Side-chain replacements in a nanobody against an LprI-like protein

The target is a bacterial lysozyme inhibitor LprI-like N-terminal domain-containing protein.

Target sequence: MKVTYILLGSAFLIISHSAAWSLSDQECDYAGNQSQMNACAERDFETADRELNLTYKQLMSSIPETKKKELQKEQRAWLITRDPKCREEANDEAEGGSMWAMLYQSCRATATQSRIKILKQWEK

Starting nanobody, numbered sequentially along the chain: QVQLQESGGGLVQAGGSLRLSCAASGRTSRIYSMGWFRQAPGKEREFVTAISWVTGTTNYADSVKGRFTISRDNAKNTAYLQMNSLKPEDTAVYYCAGSRLYIAVNQEYYSYWGQGTQVTVSS

Co-folded model of the target and the binder:
């Protein structure tokens, strides 16, 4: 449900909208404005993250029991570092700027896709 | 401290082919996609094509679809532009560019630029 706030004089009016959509979000368009590029980066990360989770589960189910603890330890260590590293990278490039969110999400998408490739070759 | 260096430009007859290369060096770890732009005399620089570094996802300008192919060799930090069925209107300086984004079309999202290589297509 989207909730839109409208200020009228000295009173607040809350107008509820369907929650099916992001509030005032733009659709992804790689040729679009900053808001649309932010949407692209968020979608790219969410897609990669979903694929990562599926890849990890499939790999975990297919390897010997003696290897599962090693994989779990590696994945946990990687996850702990992904987001902080991408925050640091976005800060270095666009601290306080309108591009920050886009750079952060693009970093996370790229790192996640790289990790998926590593997991797919983990036994081989 | 990213350097991009184009090569492979030159003079070619209409209908011919050329292959451009763009080698990246320096701190390339923040290049998440590579693109090609071109600028003909008296015109604005325009997007030609881009490729995502990790996934290989591509995007092409309509004017080059079916004739141009972008590819990359991650081990060599090099992107390639294969240009087939060249036309006189493809004559331009071609620029390689690198982006910190997964993929981008607008040149304002490209942080690193090469010096350009001339492609001339004669009739």
């Amino acid at each position: 449900m989207k909730v839109t706030y409208i200020l009228l004089g000295s009173a607040f009016l809350i107008i509820s909208h369907s929650a099916a959509w992001s509030l005032s979000d733009q659709e992804c368009d790689y040729a679009g404005n900053q808001s649309q590029m932010n949407a692209c980066a968020e979608r790219d990360f969410e897609t990669a993250d979903r694929e990562l989770n599926l890849t990890y589960k499939q790999l975990m189910s297919s390897i010997p029991e003696t290897k599962k603890k090693e994989l779990q330890k590696e994945q946990r260590a990687w996850l702990i570092t992904r987001d902080p590293k991408c925050r640091e990278e976005a800060n270095d490039e666009a601290e306080g700027g309108s591009m920050w969110a886009m750079l952060y999400q693009s970093c996370r998408a790229t790192a996640t896709q790289s990790r998926i490739k590593i997991l797919k070759q983990w036994e081989k | 401290q990213v350097q991009l260096q184009e090569s492979g430009g030159g003079l070619v007859q209409a209908g011919g082919s050329l292959r451009l290369s763009c080698a990246a060096s320096g701190r390339t770890s923040r290049i998440y996609s590579m693109g090609w732009f071109r600028q003909a005399p008296g015109k604005e620089r325009e997007f030609v094509t881009a490729i995502s570094w990790v996934t290989g996802t591509t995007n092409y300008a309509d004017s080059v679809k079916g004739r141009f192919t972008i590819s990359r060799d991650n081990a060599k930090n090099t992107a390639y532009l294969q240009m087939n069925s060249l036309k006189p209107e493809d004559t331009a300086v071609y620029y390689c560019a690198g982006s910190r984004l997964y993929i981008a079309v607008n040149q304002e999202y490209y942080s690193y630029w090469g010096q350009g290589t001339q492609v001339t297509v004669s009739s």

All structures and changes in binding come from a computational model that scores predicted interfaces, and none is measured.

The first round makes the replacement N106W in the nanobody's CDR3, and the result is far inferior to the starting design by the score. N106 rests against target A31 and hydrogen bonds to the backbone of target G32, whereas the variant has no reliably predicted binding pose. A bulky indole probably cannot fit where a small amide approaches the target's main chain.

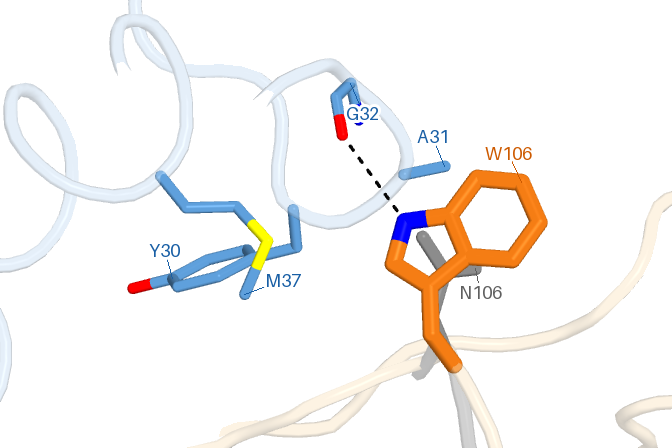
N106W near target Y30, A31, G32 and M37, with the old side chain gray, the new one orange and target residues blue. In every panel, a dashed line is a polar contact in that particular model; the text follows the consensus of the predictions, so the two can differ.

A104K, also in CDR3, scores far below the starting design, which remains the current lead. A104 only grazes target M37, and the lysine variant cannot be placed with confidence. A long, charged side chain may be hard to accommodate beside this nonpolar residue.

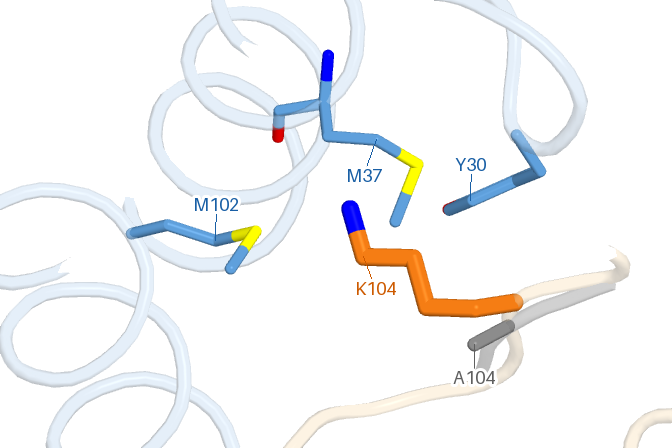
A104K laid onto the earlier design's pose, with target Y30, M37 and M102.

One residue along, V105T is far inferior by the score. V105 lies against Y30 and A31 in a target loop, and with threonine the pose becomes uncertain. The two side chains have almost the same shape, so the likely cost is a hydroxyl replacing a methyl at a nonpolar contact.

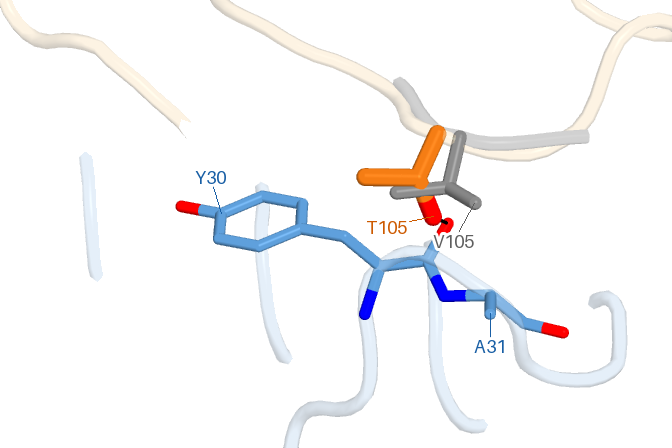
V105T beside target Y30 and A31.

In CDR2, T55L proves inferior to the current lead. T55 touches Q113 on a target helix, while the leucine variant yields no dependable arrangement. A purely hydrocarbon side chain may be a poor partner for the glutamine's polar amide.

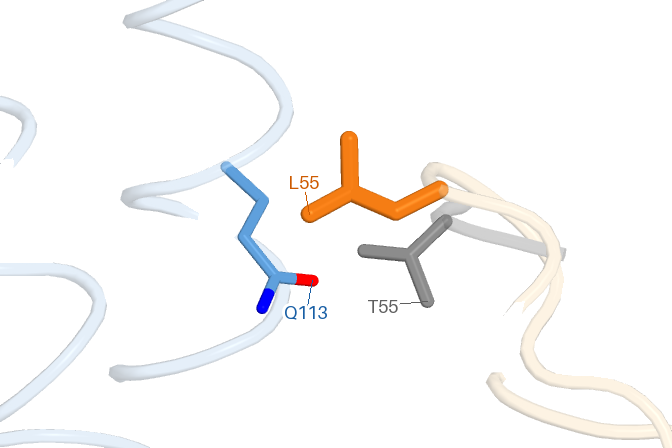
T55L next to target Q113.

The CDR3 replacement L101V gives a far inferior score. L101 meets target M102, a natural pairing of hydrophobic side chains. The shorter, beta-branched valine may fail to reach the methionine, although its predicted pose is too uncertain to show this.

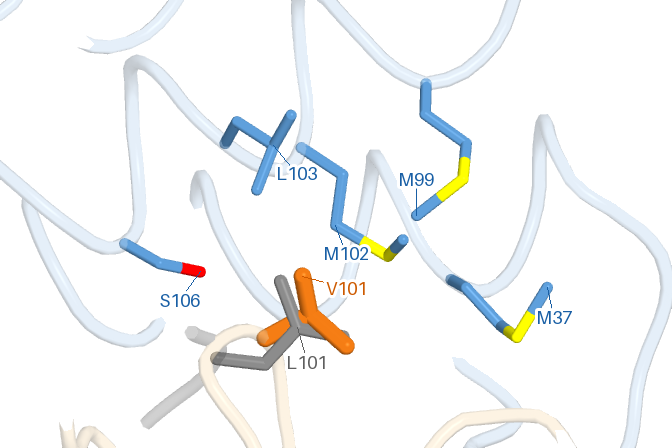
L101V with target M37, M99, M102, L103 and S106.

The next round tries T55Q, which is superior by the score and joins the current lead. Like threonine, Q55 lies against target Q113. Elsewhere, nanobody Y32 and Y102 now press against target S106, and nanobody L101 reaches target M99. A longer polar side chain plausibly suits Q113 while letting the neighboring loops settle closer.

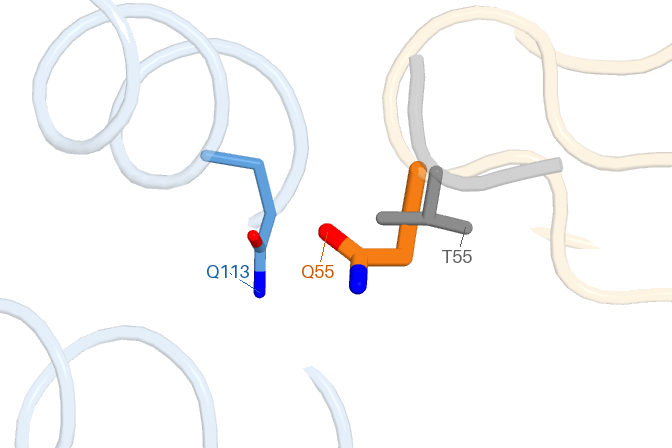
T55Q next to target Q113.

With Y32N in CDR1, the design is far inferior to the new lead. Y32 hydrogen bonds to target E89 and covers target S106, C107 and T110, of which asparagine keeps only T110. Nanobody R30 also loses its contact with target E89 and its salt bridges to E89 and D92. The tyrosine thus appears both to span the helical surface and to help position a charged neighbor.

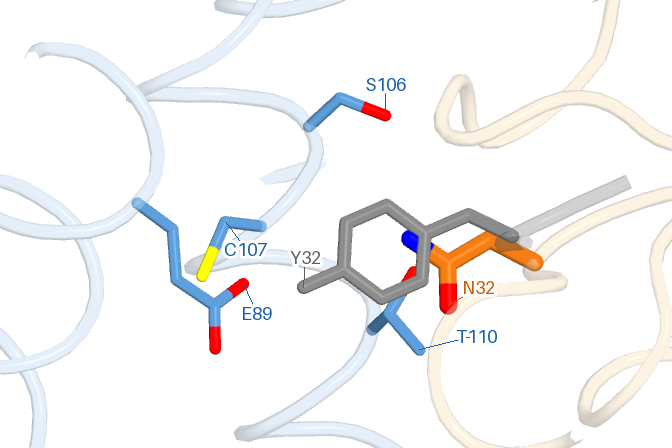
Y32N among target E89, S106, C107 and T110.

Y109G, in CDR3, falls far below the current lead. The Y109 ring sits against target M37, M99 and M102, and without it no convincing pose emerges. Methionines fit well around aromatic rings, and glycine presumably leaves this patch uncovered while loosening the loop.

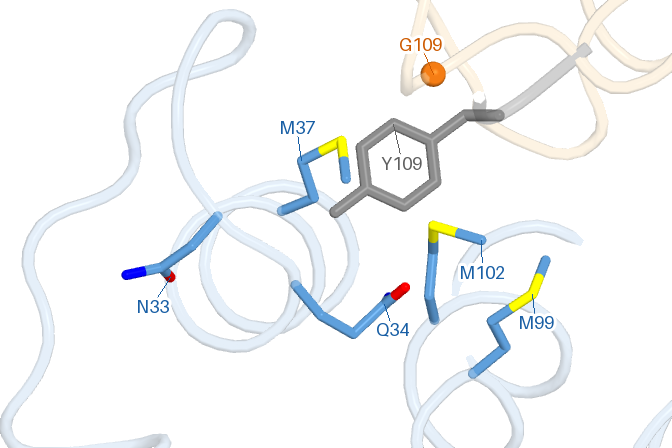
Y109G with target N33, Q34, M37, M99 and M102.

The score for A104V is far inferior. In the current lead, A104 has no persistent contact with the target, so lost contacts cannot explain the variant's uncertain pose. Taken with the lysine result, this suggests that the space or the loop's shape calls for a small residue.

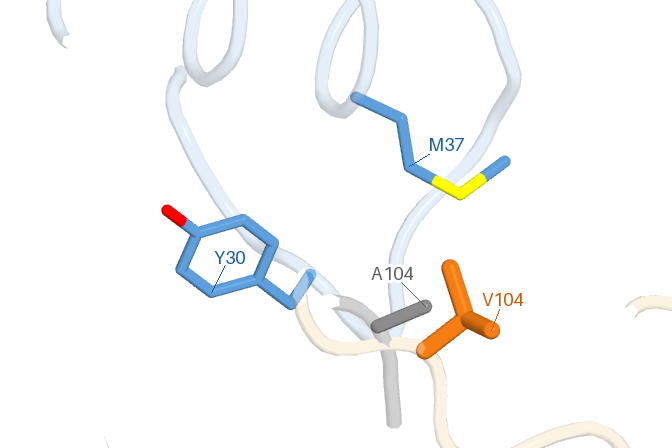
A104V near target Y30 and M37.

Back in CDR1, R30Y is inferior by the score. R30 forms salt bridges with target E89, D92 and E93, whereas tyrosine makes no lasting contact. The simplest reading is that a neutral ring cannot stand in for a positive charge facing an acidic cluster.

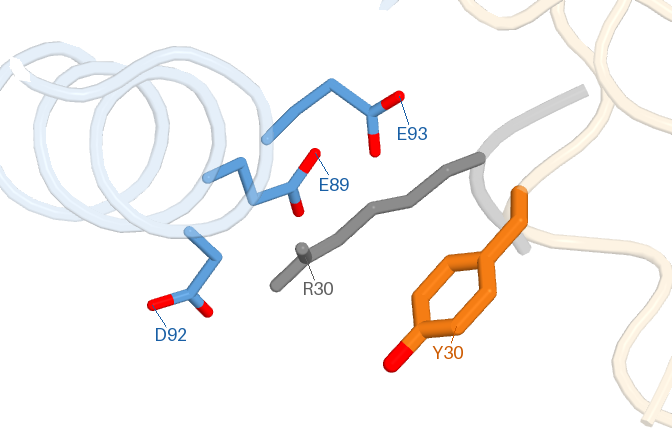
R30Y with target E89, D92 and E93.

Y102W, in CDR3, comes out inferior to the current lead. Y102 contacts target D44, S106 and A109. Tryptophan keeps D44, A109 and a backbone hydrogen bond to S106, but trades packing against S106 for Q113. Nanobody Y32 also loses target S106, and nanobody L101 loses target M99, so the larger ring may nudge its neighbors out of place.

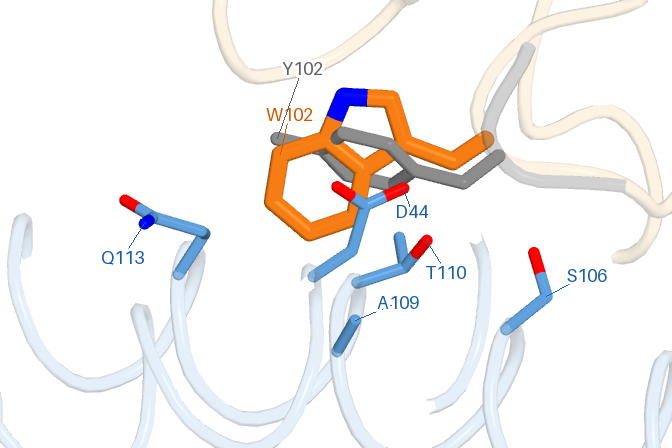
Y102W among target D44, S106, A109, T110 and Q113.

The round with V105W ends far inferior by the score. Valine's fit against target Y30 and A31 gives way to a complex that cannot be modelled reliably. Hydrophobic character alone seems insufficient here, and the indole is probably too large.

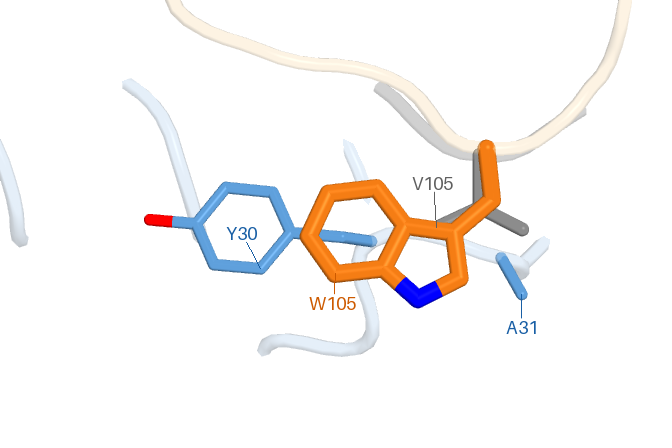
V105W beside target Y30 and A31.

L101Y produces a design far inferior to the current lead. Leucine touches target M99, M102 and L103, while tyrosine retains only M102. Nanobody Y109 gains a hydrogen bond to target Q34, but nanobody R30 loses its salt bridge to target E89. Since valine also fares poorly, this hydrophobic patch appears to select for leucine's particular shape.

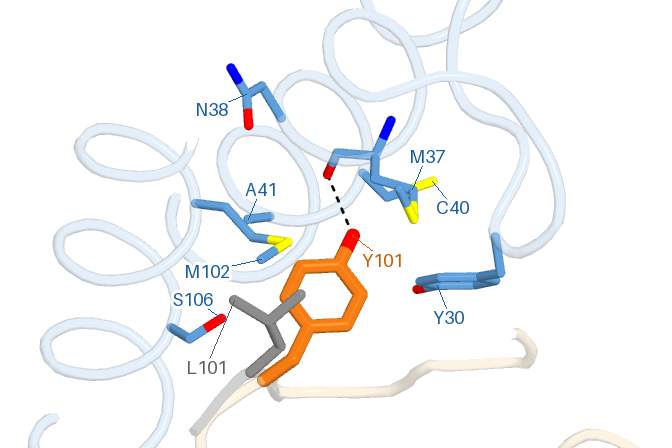
L101Y with target residues including Y30, M37, M102 and S106.

By the score, Y102I is superior, and it is carried forward with T55Q. Isoleucine preserves the packing against target D44, S106 and A109, though the backbone hydrogen bond to S106 is absent in this model. Nanobody V105 gains a main-chain hydrogen bond with target Y30, while nanobody L101 loses target M99. In contrast to tryptophan, a compact side chain may let CDR3 seat more favorably.

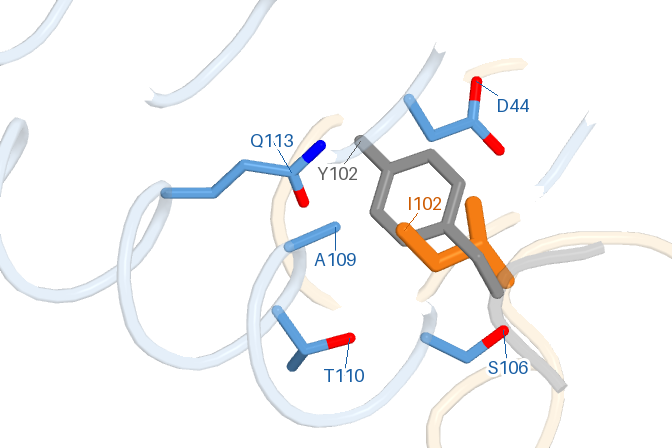
Y102I among target D44, S106, A109, T110 and Q113.

Against this lead, V105L is far inferior. V105 now combines its backbone bond to target Y30 with packing against Y30 and A31, and the leucine variant has no well-defined pose. Even a modest change in length and branching seems to disturb this close approach.

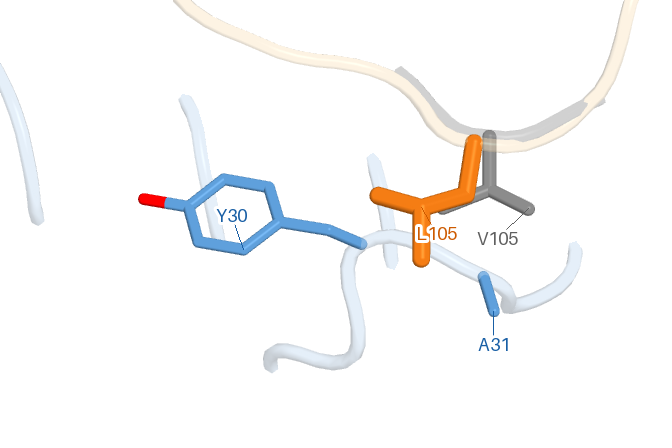
V105L beside target Y30 and A31.

I103F, in CDR3, is superior by the score and is kept. Both side chains lie against target Y30, but phenylalanine offers an aromatic partner for that ring. Nanobody R100 gains a backbone hydrogen bond to target S106, and nanobody L101 loses target L103. The benefit may come from the ring contact, a small shift of the loop, or both.

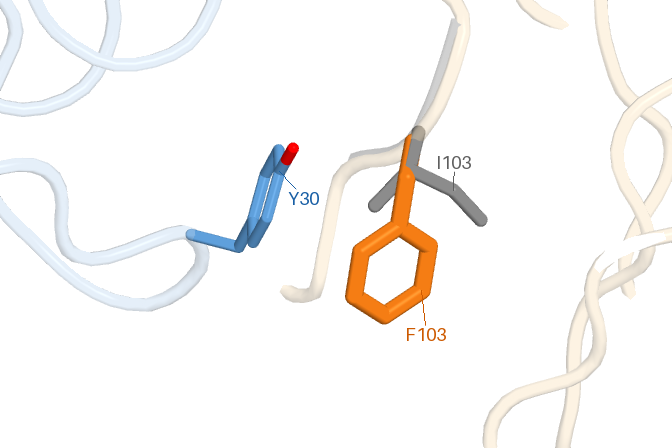
I103F beside target Y30.

The best design overall is T55Q/Y102I/I103F, which is far superior to the start by the score and has a confidently predicted interface. In it, Q55 hydrogen bonds to target Q113, and I102 shows the backbone hydrogen bond to target S106.

Final sequence: QVQLQESGGGLVQAGGSLRLSCAASGRTSRIYSMGWFRQAPGKEREFVTAISWVQGTTNYADSVKGRFTISRDNAKNTAYLQMNSLKPEDTAVYYCAGSRLIFAVNQEYYSYWGQGTQVTVSS

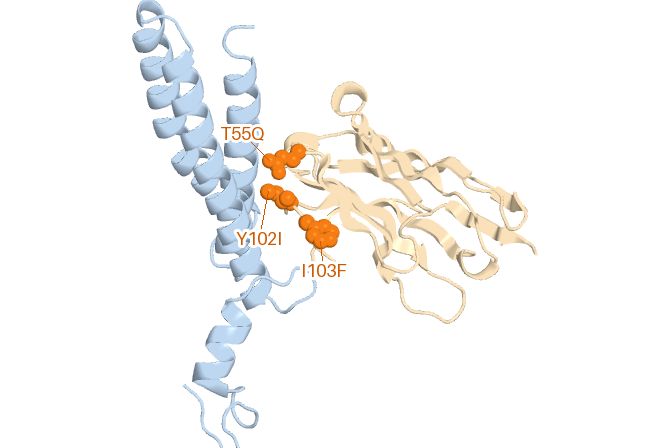
The whole final complex, with the target pale blue, the nanobody pale orange and the T55Q/Y102I/I103F side chains as orange spheres.

The predictions favor a binder that meets the target's acidic E89, D92 and E93 with positive charge, supplied by R30 and, at E93, by R100. Nearby they favor a tyrosine at nanobody position 32, able to bond to target E89 and cover the adjacent helical surface. The target's methionine patch is best served by leucine at 101 and an aromatic ring at 109. Along the target loop from Y30 to G32, the preferred partners are phenylalanine at 103, alanine at 104, valine at 105 and asparagine at 106. A compact hydrophobic residue suits position 102, and a polar glutamine suits position 55, opposite target Q113.

The predictions disfavor removing the charge at nanobody position 30 or the rings at 32 and 109, reshaping L101, and placing leucine at 55 or tryptophan at 102. They count heavily against added bulk at positions 104 to 106, and against even a similarly sized polar residue at 105.